# Designing a minibinder for an NAD(P)-binding protein

The target is an NAD(P)-binding protein from Cerrena zonata.

Target sequence: MVSWLVTGSNRGIGLGFIRKLSADPNNIVFAVTRNKSTSSDLLELESRLKNVHVLQADITDVPSLRNIATEVGKVTGGTLDVLVNNGAYLPQERADYTLDMYDGKEDLLDEDFGNFFKVNTLGVIKTINVFLPLLRKASQTSLAKIITISSGAGDSEFVVNTAFDSVAAYSVSKAAVNMVTAKYAARFKGENLLFLSISPGLVNTHPEIPEEVVLESLRPIITKFQTSYPEWDGKPLTPEQSVTTVLDIVSRLTTKDSGASLTHNGGTKDWL

Starting binder sequence: MTEKEETLLRAFEILKKIYEEEDDDDDDDGGGDDDDDDFNDFFIFRKIFNYLKKYAKDNNLSNIFGEKDLSLDR

In silico complex, binder last:
């Protein structure tokens, strides 16, 4: 039996993880959501599947994380095999900003970069630290894995090559979380723990929207990305496709890979 | 109404429904929270809304789409 905890599970890629993992009865799946009462898709899964547990926590609130770590320990006998850090922050107001657009708006600059770092970087550290005792106990008998969902938008070479000049606070927070992965890998070298950052790729989490509308809306960015990635077909992945490829890659990794930042293709440069 | 306009209106109604479901708790600090803070979800969602907003303005369709219904900005 393999225990999994996934943050940011209410929708999108996180819900994709819950659906894929819970279909295997050999998994116990802890789905973390910030608001359980409004997480209707998760509650449906929990009501139907005995191997799904919906837990409420905010990854920036250590007391809430410690509460759910106690609950996990009661179910598993004090272990956790895999932690998936999927929860993130990306406010909609200034996603289109380039860095120079903050000139004269330094209070907004400080706010945005602070909020992204607090959630996307520090929230991951808080979550890892709270669950680390359970992960280290599991590591005594099998490889324990800490998987952080990152982004090609946090890779400087990708950003430069594609001229991807928006969402800068997000990009910086994901670059920072990749260093967090490396720091944990260095600290726990020699223990049976794998710390990984991995990109899910470009994923369309709203398949109900007609594909032609999605592709037309994205045409400018698709054109930009294809200049540097001409073999990419220009189509975002589905959540199921992304989750399947990420889980397949993760299944093949060992402690020799700890500290890596990988694409959804298992490489370091093939971001699309 | 053209076939393209019907498709775009259908996409707008889907996006509006998604936005209303995500905004159920009426909390200003709730948007972009860790529960549905997938970069892909947010990024694609905003690109589609901006595309529809521009299309409606450029084709004098704002009365069909509703001017307030096309705005995500606060």
């Amino acid at each position: 039996m393999v225990s999994w905890l996934v943050t940011g599970s209410n929708r999108g890629i996180g819900l994709g993880f819950i659906r894929k993992l819970s279909a295997d009865p050999n998994n116990i799946v802890f789905a973390v959501t910030r608001n359980k009462s409004t997480s209707s898709d998760l509650l449906e899964l929990e009501s139907r599947l005995k191997n799904v547990h919906v837990l409420q926590a905010d990854i920036t609130d250590v007391p809430s994380l410690r509460n759910i770590a106690t609950e996990v320990g009661k179910v598993t006998g004090g272990t956790l095999d895999v932690l998936v850090n999927n929860g993130a922050y990306l406010p909609q107001e200034r996603a289109d900003y380039t860095l120079d657009m903050y000139d004269g708006k330094e209070d907004l600059l400080d706010e945005d970069f602070g909020n992204f770092f607090k959630v996307n970087t520090l929230g991951v550290i808080k979550t890892i630290n709270v669950f680390l005792p359970l992960l280290r106990k599991a590591s005594q008998t099998s490889l324990a894995k800490i998987i952080t969902i990152s982004s090609g938008a946090g890779d400087s070479e990708f950003v430069v090559n594609t001229a991807f000049d928006s969402v800068a606070a997000y990009s910086v927070s994901k670059a920072a979380v990749n260093m967090v992965t490396a720091k944990y890998a260095a600290r726990f070298k020699g223990e049976n723990l794998l710390f990984l950052s991995i990109s899910p790729g470009l994923v369309n989490t709203h398949p109900e929207i007609p594909e032609e509308v999605v592709l037309e809306s994205l045409r400018p960015i698709i054109t930009k990305f294809q200049t540097s990635y001409p073999e990419w077909d220009g189509k975002p992945l589905t959540p199921e496709q992304s989750v399947t490829t990420v889980l397949d890659i993760v299944s093949r990794l060992t402690t020799k890979d700890s500290g890596a930042s990988l694409t959804h293709n298992g490489g370091t440069k093939d971001w699309l | 109404m053209t076939e393209k306009e019907e498709t775009l209106l259908r996409a707008f109604e889907i996006l509006k429904k998604i936005y209303e479901e995500e905004d159920d708790d009426d909390d200003d600090d709730g948007g972009g929270d860790d529960d549905d803070d997938d970069f892909n979800d947010f990024f694609i969602f905003r690109k589609i809304f901006n595309y529809l907003k521009k299309y409606a303005k450029d084709n004098n369709l704002s009365n069909i789409f509703g001017e307030k219904d096309l705005s995500l900005d606060r």

Every structure and binding outcome described here is a computational prediction, not a measurement.

## The contacts around target Arg11 and Val203

Problem 1. Determine whether predicted binding rises after I18F/G32Y/F39Y/D41R.

Solution. No, it falls, and the starting design remains the incumbent, the best so far. The mutant cannot be placed reliably on the target, so only the old contacts offer clues. Binder Asp41 forms a salt bridge with target Arg11 and hydrogen bonds to target Thr205 and His206. An arginine there could repel Arg11, though the other mutations may share the blame.

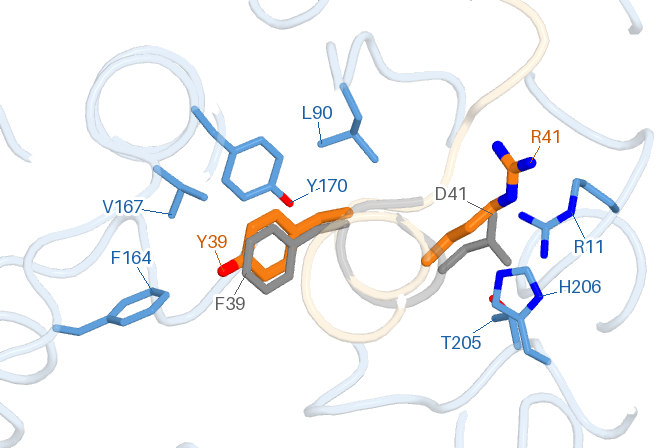
F39Y and D41R near target Arg11, Leu90, Tyr170 and His206, with old side chains gray, new ones orange and target residues blue. Here and below, any dashes link polar atoms that lie close in one sampled model; the text goes by what most predictions agree on, which may be fewer bonds.

Problem 2. How would you describe the impact of E22F/D37E/N40H/I44L on binding?

Solution. Negligible, according to the prediction. Binder Phe22 gives up a salt bridge to target Arg11, but binder Glu37 and Glu21 now pair with that arginine. The binder's His40 retains a hydrogen bond to the backbone of target Gly201, and its Leu44 still lies against target Asn204 and Leu218. Losses and gains appear to balance.

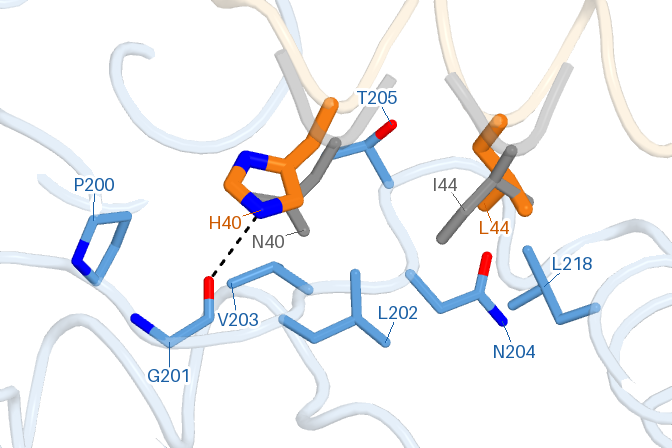
N40H and I44L beside target Gly201, Val203, Asn204 and Leu218.

Problem 3. If we introduce I18S/N40W/Y51K, should we expect the binder to improve?

Solution. No, expect a decline. The mutant's placement is uncertain. In the incumbent, Asn40 hydrogen-bonds to the target backbone at Gly201 and Val203, an arrangement that bulky tryptophan may be unable to reproduce. The other mutations also remove packing side chains: binder Ile18 against target His206, and binder Tyr51 against target Glu216 and Ser217.

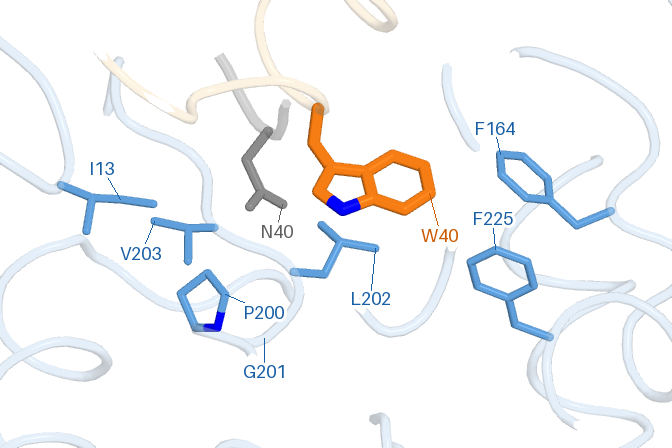
N40W among target Ile13, Gly201, Leu202 and Val203.

## The binder's loop and neighboring helices

Problem 4. Determine whether predicted binding rises after D34S/D37E.

Solution. No, it stays flat. The binder's aspartates rest on target Arg34 and Ala88, respectively, whereas their replacements only graze the surface. Binder Asp35 gains a salt bridge to Arg34 and a backbone hydrogen bond with Ala88, but also approaches the like charge of target Asp58. The loop seems to rearrange without net benefit.

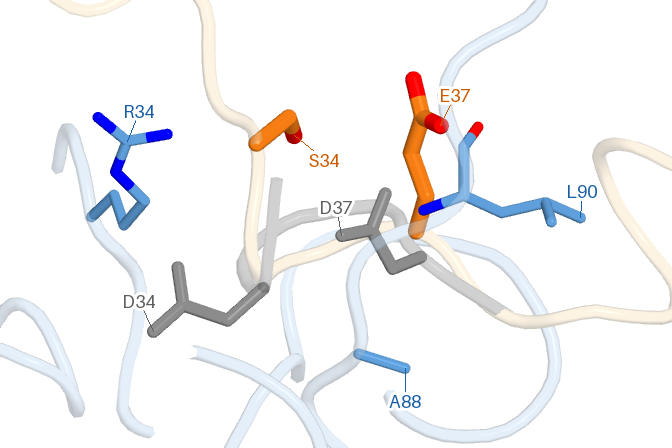
D34S and D37E near target Arg34, Ala88 and Leu90, with the old binder overlaid on the new pose.

Problem 5. How would you describe the impact of D34L/D36P/F42W/K47S on binding?

Solution. Positive, according to the prediction, and this mutant becomes the incumbent. Binder Leu34 settles on target Tyr89 instead of Arg34, while binder Pro36 drops a contact with target Arg11. The larger ring of binder Trp42 reaches target Phe164 and Val167. Binder Ser47 meets target Ser217 instead of Leu218, and binder Phe43 gains packing against target Leu202, Leu218 and Phe225. Broader hydrophobic contact may explain the gain, but no mutation is tested alone.

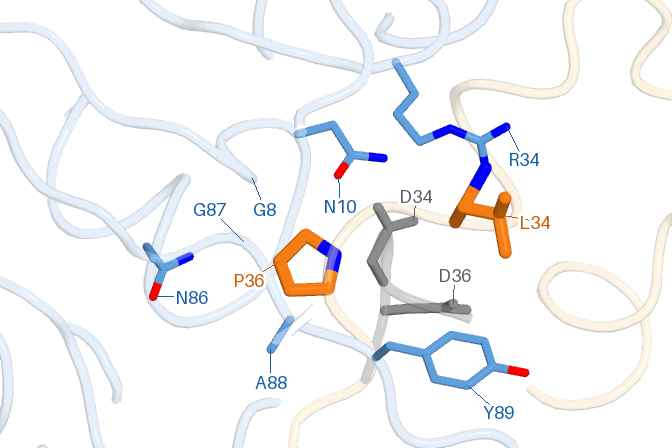
D34L and D36P near target Arg34, Asn86, Ala88 and Tyr89, with the old binder overlaid on the new pose.

Problem 6. If we introduce I14A/D37V, should we expect the binder to improve?

Solution. No, expect a decline. Binder Ala14 is too short to maintain isoleucine's packing against target Glu208 and Ile209. Binder Val37 exchanges a salt bridge to target Arg11 for a backbone hydrogen bond with target Ala88. The binder shifts, and its Phe39 and Trp42 lose target Phe164, suggesting that the disturbance spreads to the aromatic contacts.

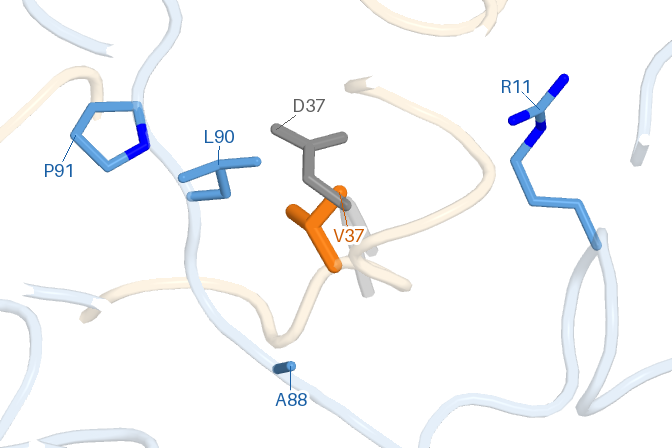
D37V beside target Arg11, Ala88, Leu90 and Pro91.

## The second helix and its surroundings

Problem 7. Determine whether predicted binding rises after D27E/D35E/F39Y.

Solution. No, it falls, and no dependable bound arrangement emerges. The incumbent's Asp27 and Asp35 make little or no contact, whereas its Phe39 nestles among target Leu90, Ala153, Phe164, Val167 and Tyr170. Tyrosine's added hydroxyl may fit poorly in this largely nonpolar pocket, although effects from the loop cannot be excluded.

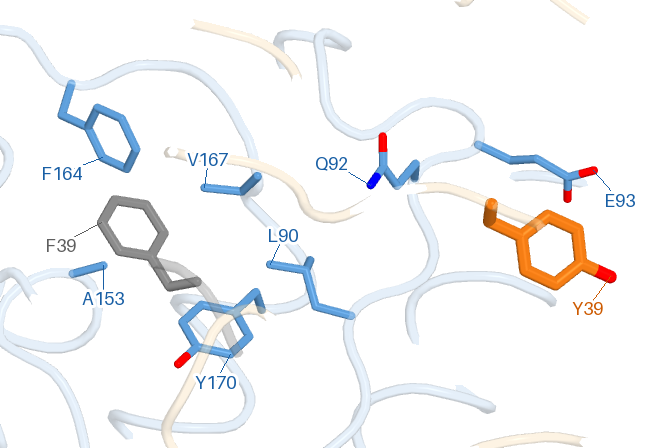
F39Y among target Leu90, Ala153, Phe164, Val167 and Tyr170, with the mutant overlaid on the earlier pose.

Problem 8. How would you describe the impact of N40D/Y51P on binding?

Solution. Strongly negative in the prediction, with no trustworthy placement. Binder Asn40 hydrogen-bonds to the backbone of target Val203, and aspartate replaces its amide donor with a negative charge. Proline removes the binder's Tyr51 hydrogen bond to target Glu216 and may distort the second helix. Either change could be costly.

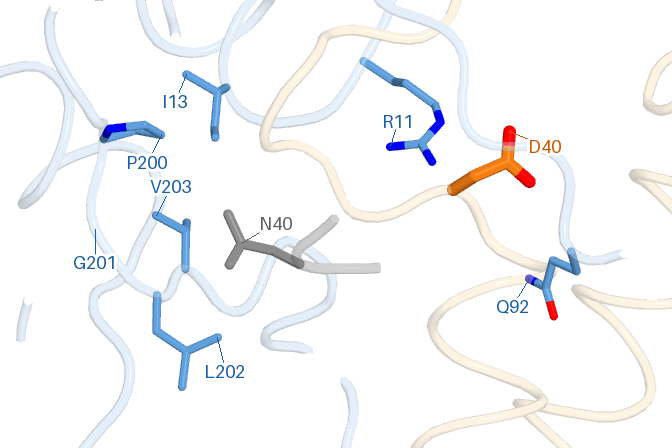
N40D near target Gly201, Leu202 and Val203, with the mutant overlaid on the earlier pose.

Problem 9. If we introduce L8H/D41S/F45L, should we expect the binder to improve?

Solution. Yes, improvement is expected, and these mutations join the incumbent. Binder Ser41 trades aspartate's links to target Arg11 and Thr205 for a hydrogen bond and packing with target His206. Binder His8 and Leu45 keep their predecessors' partners, target Val213 and His206, while binder Tyr51 and Leu52 gain contact with Val213. A small hydroxyl side chain at 41 may let the helix seat better, but the credit belongs to the set.

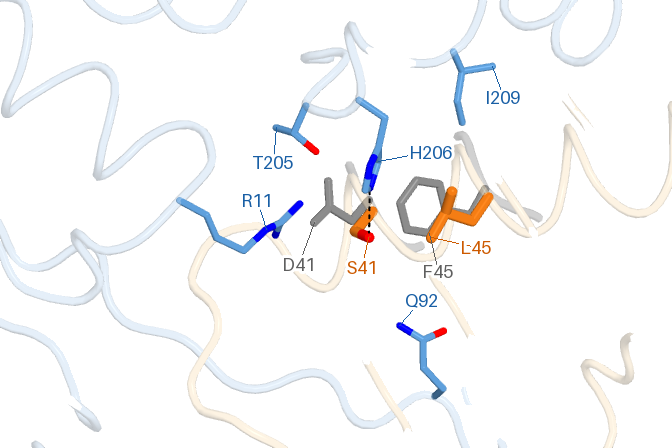
D41S and F45L near target Arg11, Thr205 and His206.

Problem 10. Determine whether predicted binding rises after D29E/D37Y/D73P.

Solution. No, it stays flat. Binder Glu29 loses a salt bridge to target Arg34. Binder Tyr37 leans on target Arg11, abandoning aspartate's hydrogen bonds to the target backbone at Gly12 and Ile13. Removing binder Asp73 from the vicinity of target Asp96 may relieve enough repulsion to compensate.

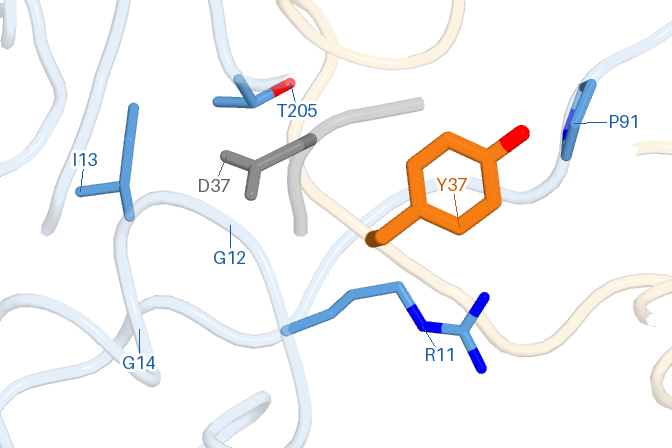
D37Y beside target Arg11, Gly12, Ile13 and Thr205.

Problem 11. How would you describe the impact of T7M/N40L/W42Y/Y51T on binding?

Solution. Negative, according to the prediction. Binder Leu40 still touches target Val203, but its side chain cannot hydrogen-bond. Binder Tyr42 bonds to the backbone of target Gln92 while losing target Leu90 and Val167. Binder Thr51 no longer reaches target Val213, and the bond from binder Ser41 to target His206 disappears. These losses apparently outweigh binder Met7's added reach to target Glu212 and Val213.

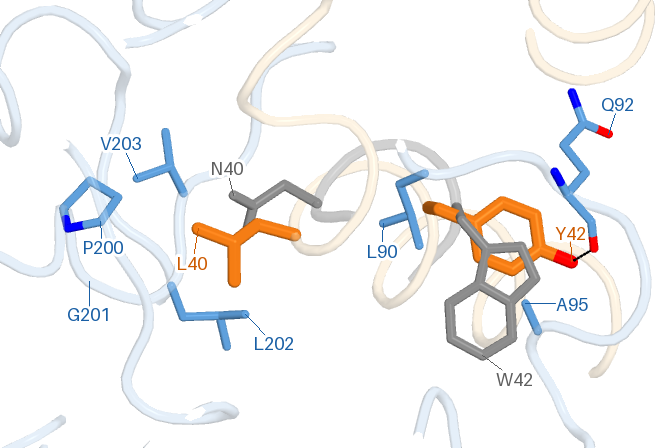
W42Y and N40L near target Leu90, Gln92, Ala95 and Val203.

## Around target His206 to Ser217, and the Leu90 pocket

Problem 12. If we introduce T7V/I18V/D37F/I48A, should we expect the binder to improve?

Solution. No, expect no meaningful change. Binder Val7 keeps target Pro210, and binder Phe37 moves from the target's Gly12 region to Gln92. The smaller binder Val18 loses target His206, and binder Ala48 loses target Ile209 and Val214. Binder Ile44 picks up His206, but the contacts do not fully explain why the losses are tolerated.

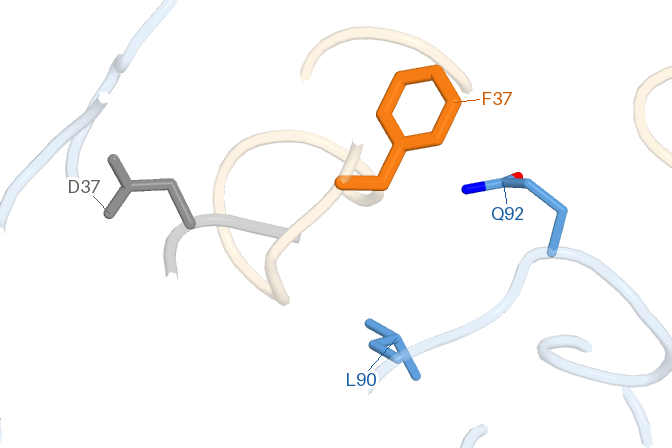
D37F near target Leu90 and Gln92, with the old binder overlaid on the new pose.

Problem 13. Determine whether predicted binding rises after A11D/I18F/E22A.

Solution. No, it falls sharply. Binder Ala11 fits against target Pro210 and Val213, a nonpolar patch poorly suited to a charge. Aspartate keeps only Val213, and binder Thr7, His8 and Ile14 all lose packing, suggesting that the first helix loosens. Binder Phe18 retains target His206, and binder Glu22 has little contact to lose, so A11D is the likeliest cause, though it is not isolated.

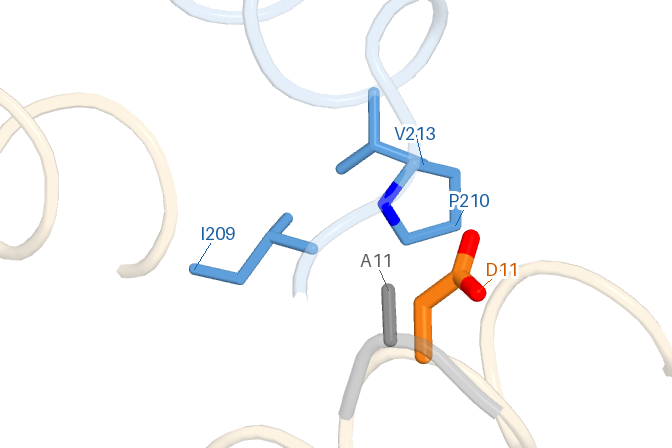
A11D beside target Ile209, Pro210 and Val213.

Problem 14. How would you describe the impact of F39Y/I44P on binding?

Solution. Negligible in the prediction, although the binder shifts. Its Tyr39 keeps target Leu90 but leaves Phe164, Val167 and Tyr170, again suggesting that the pocket disfavors a hydroxyl. Binder Pro44 keeps target Leu218 and adds Ile221, while binder Trp42 regains target Phe164. The altered arrangement may compensate, so a similar outcome need not mean a similar interface.

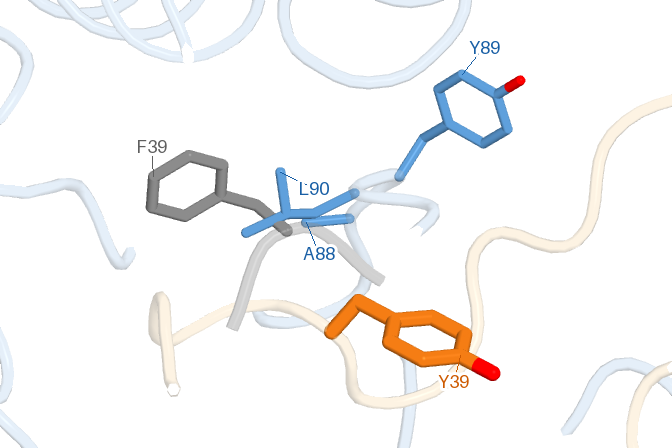
F39Y near target Ala88, Tyr89 and Leu90, with the old binder overlaid on the new pose.

Problem 15. If we introduce D35G/I48V, should we expect the binder to improve?

Solution. Yes, improvement is expected, and both mutations are carried forward. Their own contacts do not explain it: binder Gly35 loses a backbone hydrogen bond with target Ala88, and binder Val48 keeps target Val214 but loses Ile209 and Ser217. However, binder Ser47 now hydrogen-bonds to the side chain and backbone of Ser217. The shorter valine may make room for this, or glycine may relax the loop.

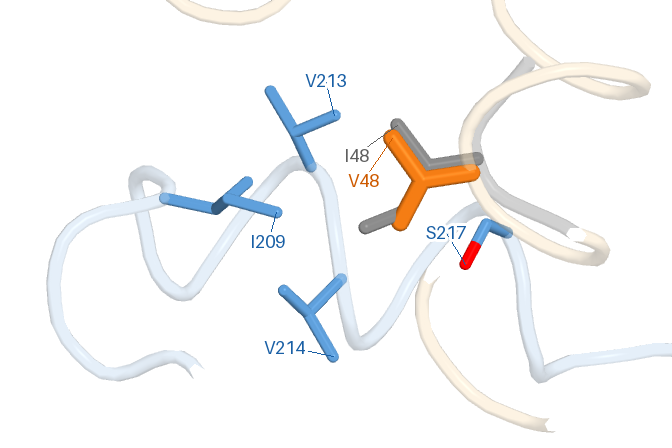
I48V among target Ile209, Val213, Val214 and Ser217.

## The acidic loop and the start of the second helix

Problem 16. Determine whether predicted binding rises after D26S/D37M.

Solution. No, it stays flat. Binder Asp26 only brushes the target, so serine has little to lose. Binder Met37 leaves target Ile13 and skims Ala88 and Leu90, while binder Phe39 loses target Phe164. Neither aspartate appears essential here.

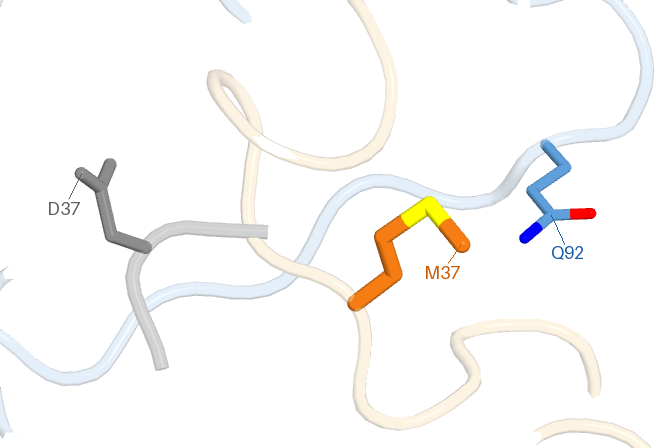
D37M near target Gln92, with the old binder overlaid on the new pose.

Problem 17. How would you describe the impact of D26G/D29N/F39L/Y51Q on binding?

Solution. Negative, according to the prediction. Binder positions 26 and 29 hardly engage the target before or after. Binder Leu39 touches the same pocket residues as phenylalanine, though it may fill the space less well. Binder Gln51 hydrogen-bonds to target Glu216 but loses Val213. Binder Ser47 also loses its bonds to target Ser217, and binder Phe43 loses target Leu218, suggesting a looser fit along that target helix.

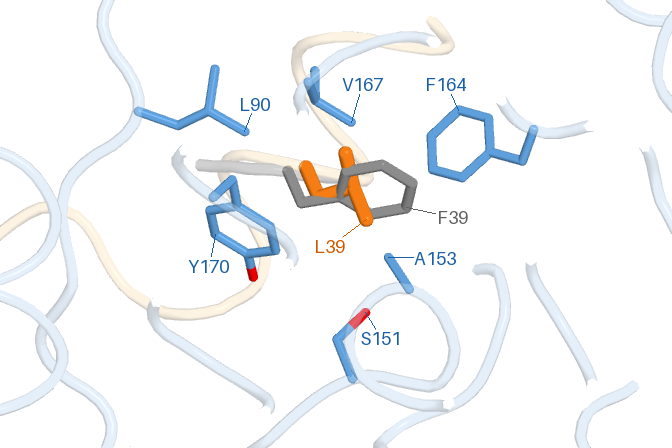
F39L among target Leu90, Phe164, Val167 and Tyr170.

## The whole interface

The best design is the mutant from Problem 15, which is predicted to bind far better than the start. It carries L8H/D34L/D35G/D36P/D41S/F42W/F45L/K47S/I48V.

Final binder sequence: MTEKEETHLRAFEILKKIYEEEDDDDDDDGGGDLGPDDFNSWFILRSVFNYLKKYAKDNNLSNIFGEKDLSLDR

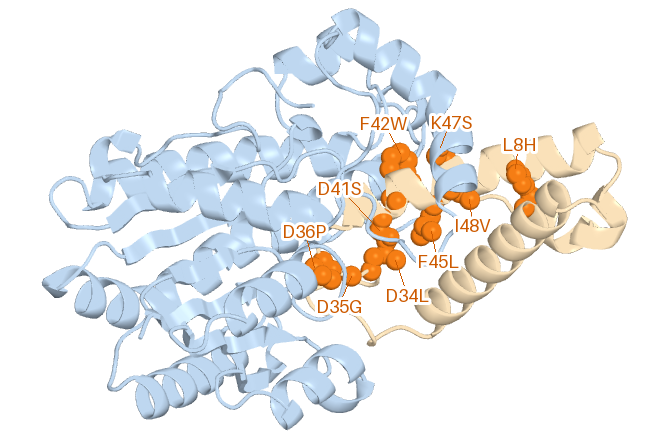
The final complex, with the target pale blue, the binder pale orange and side chains that differ from the start as orange spheres.

The predictions favor an aromatic face on the binder's second helix: Phe39 in the pocket of target Leu90, Phe164, Val167 and Tyr170, Trp42 beside it, Phe43 against target Leu202, Leu218 and Ile221, and Tyr51 over target Val213, Glu216 and Ser217.

Between these rings, they favor compact hydrogen-bonding residues. Binder Asn40 meets the backbone of target Val203, and binder Ser41 and Ser47 meet target His206 and Ser217. Aliphatic side chains at binder positions 14, 18, 44, 45 and 48 supply packing, small Ala11 fits against target Pro210 and Val213, and binder Arg46 pairs with target Asp96. The binder's loop is more permissive, especially at position 37.

The predictions argue against aspartate at binder position 11, arginine at 41, and tryptophan, aspartate or leucine at 40. Replacing Phe39 never accompanies a gain, and replacing Tyr51 always accompanies a decline. Because every mutant combines changes, and each declining mutant at 40 also alters 51, these preferences remain inferences.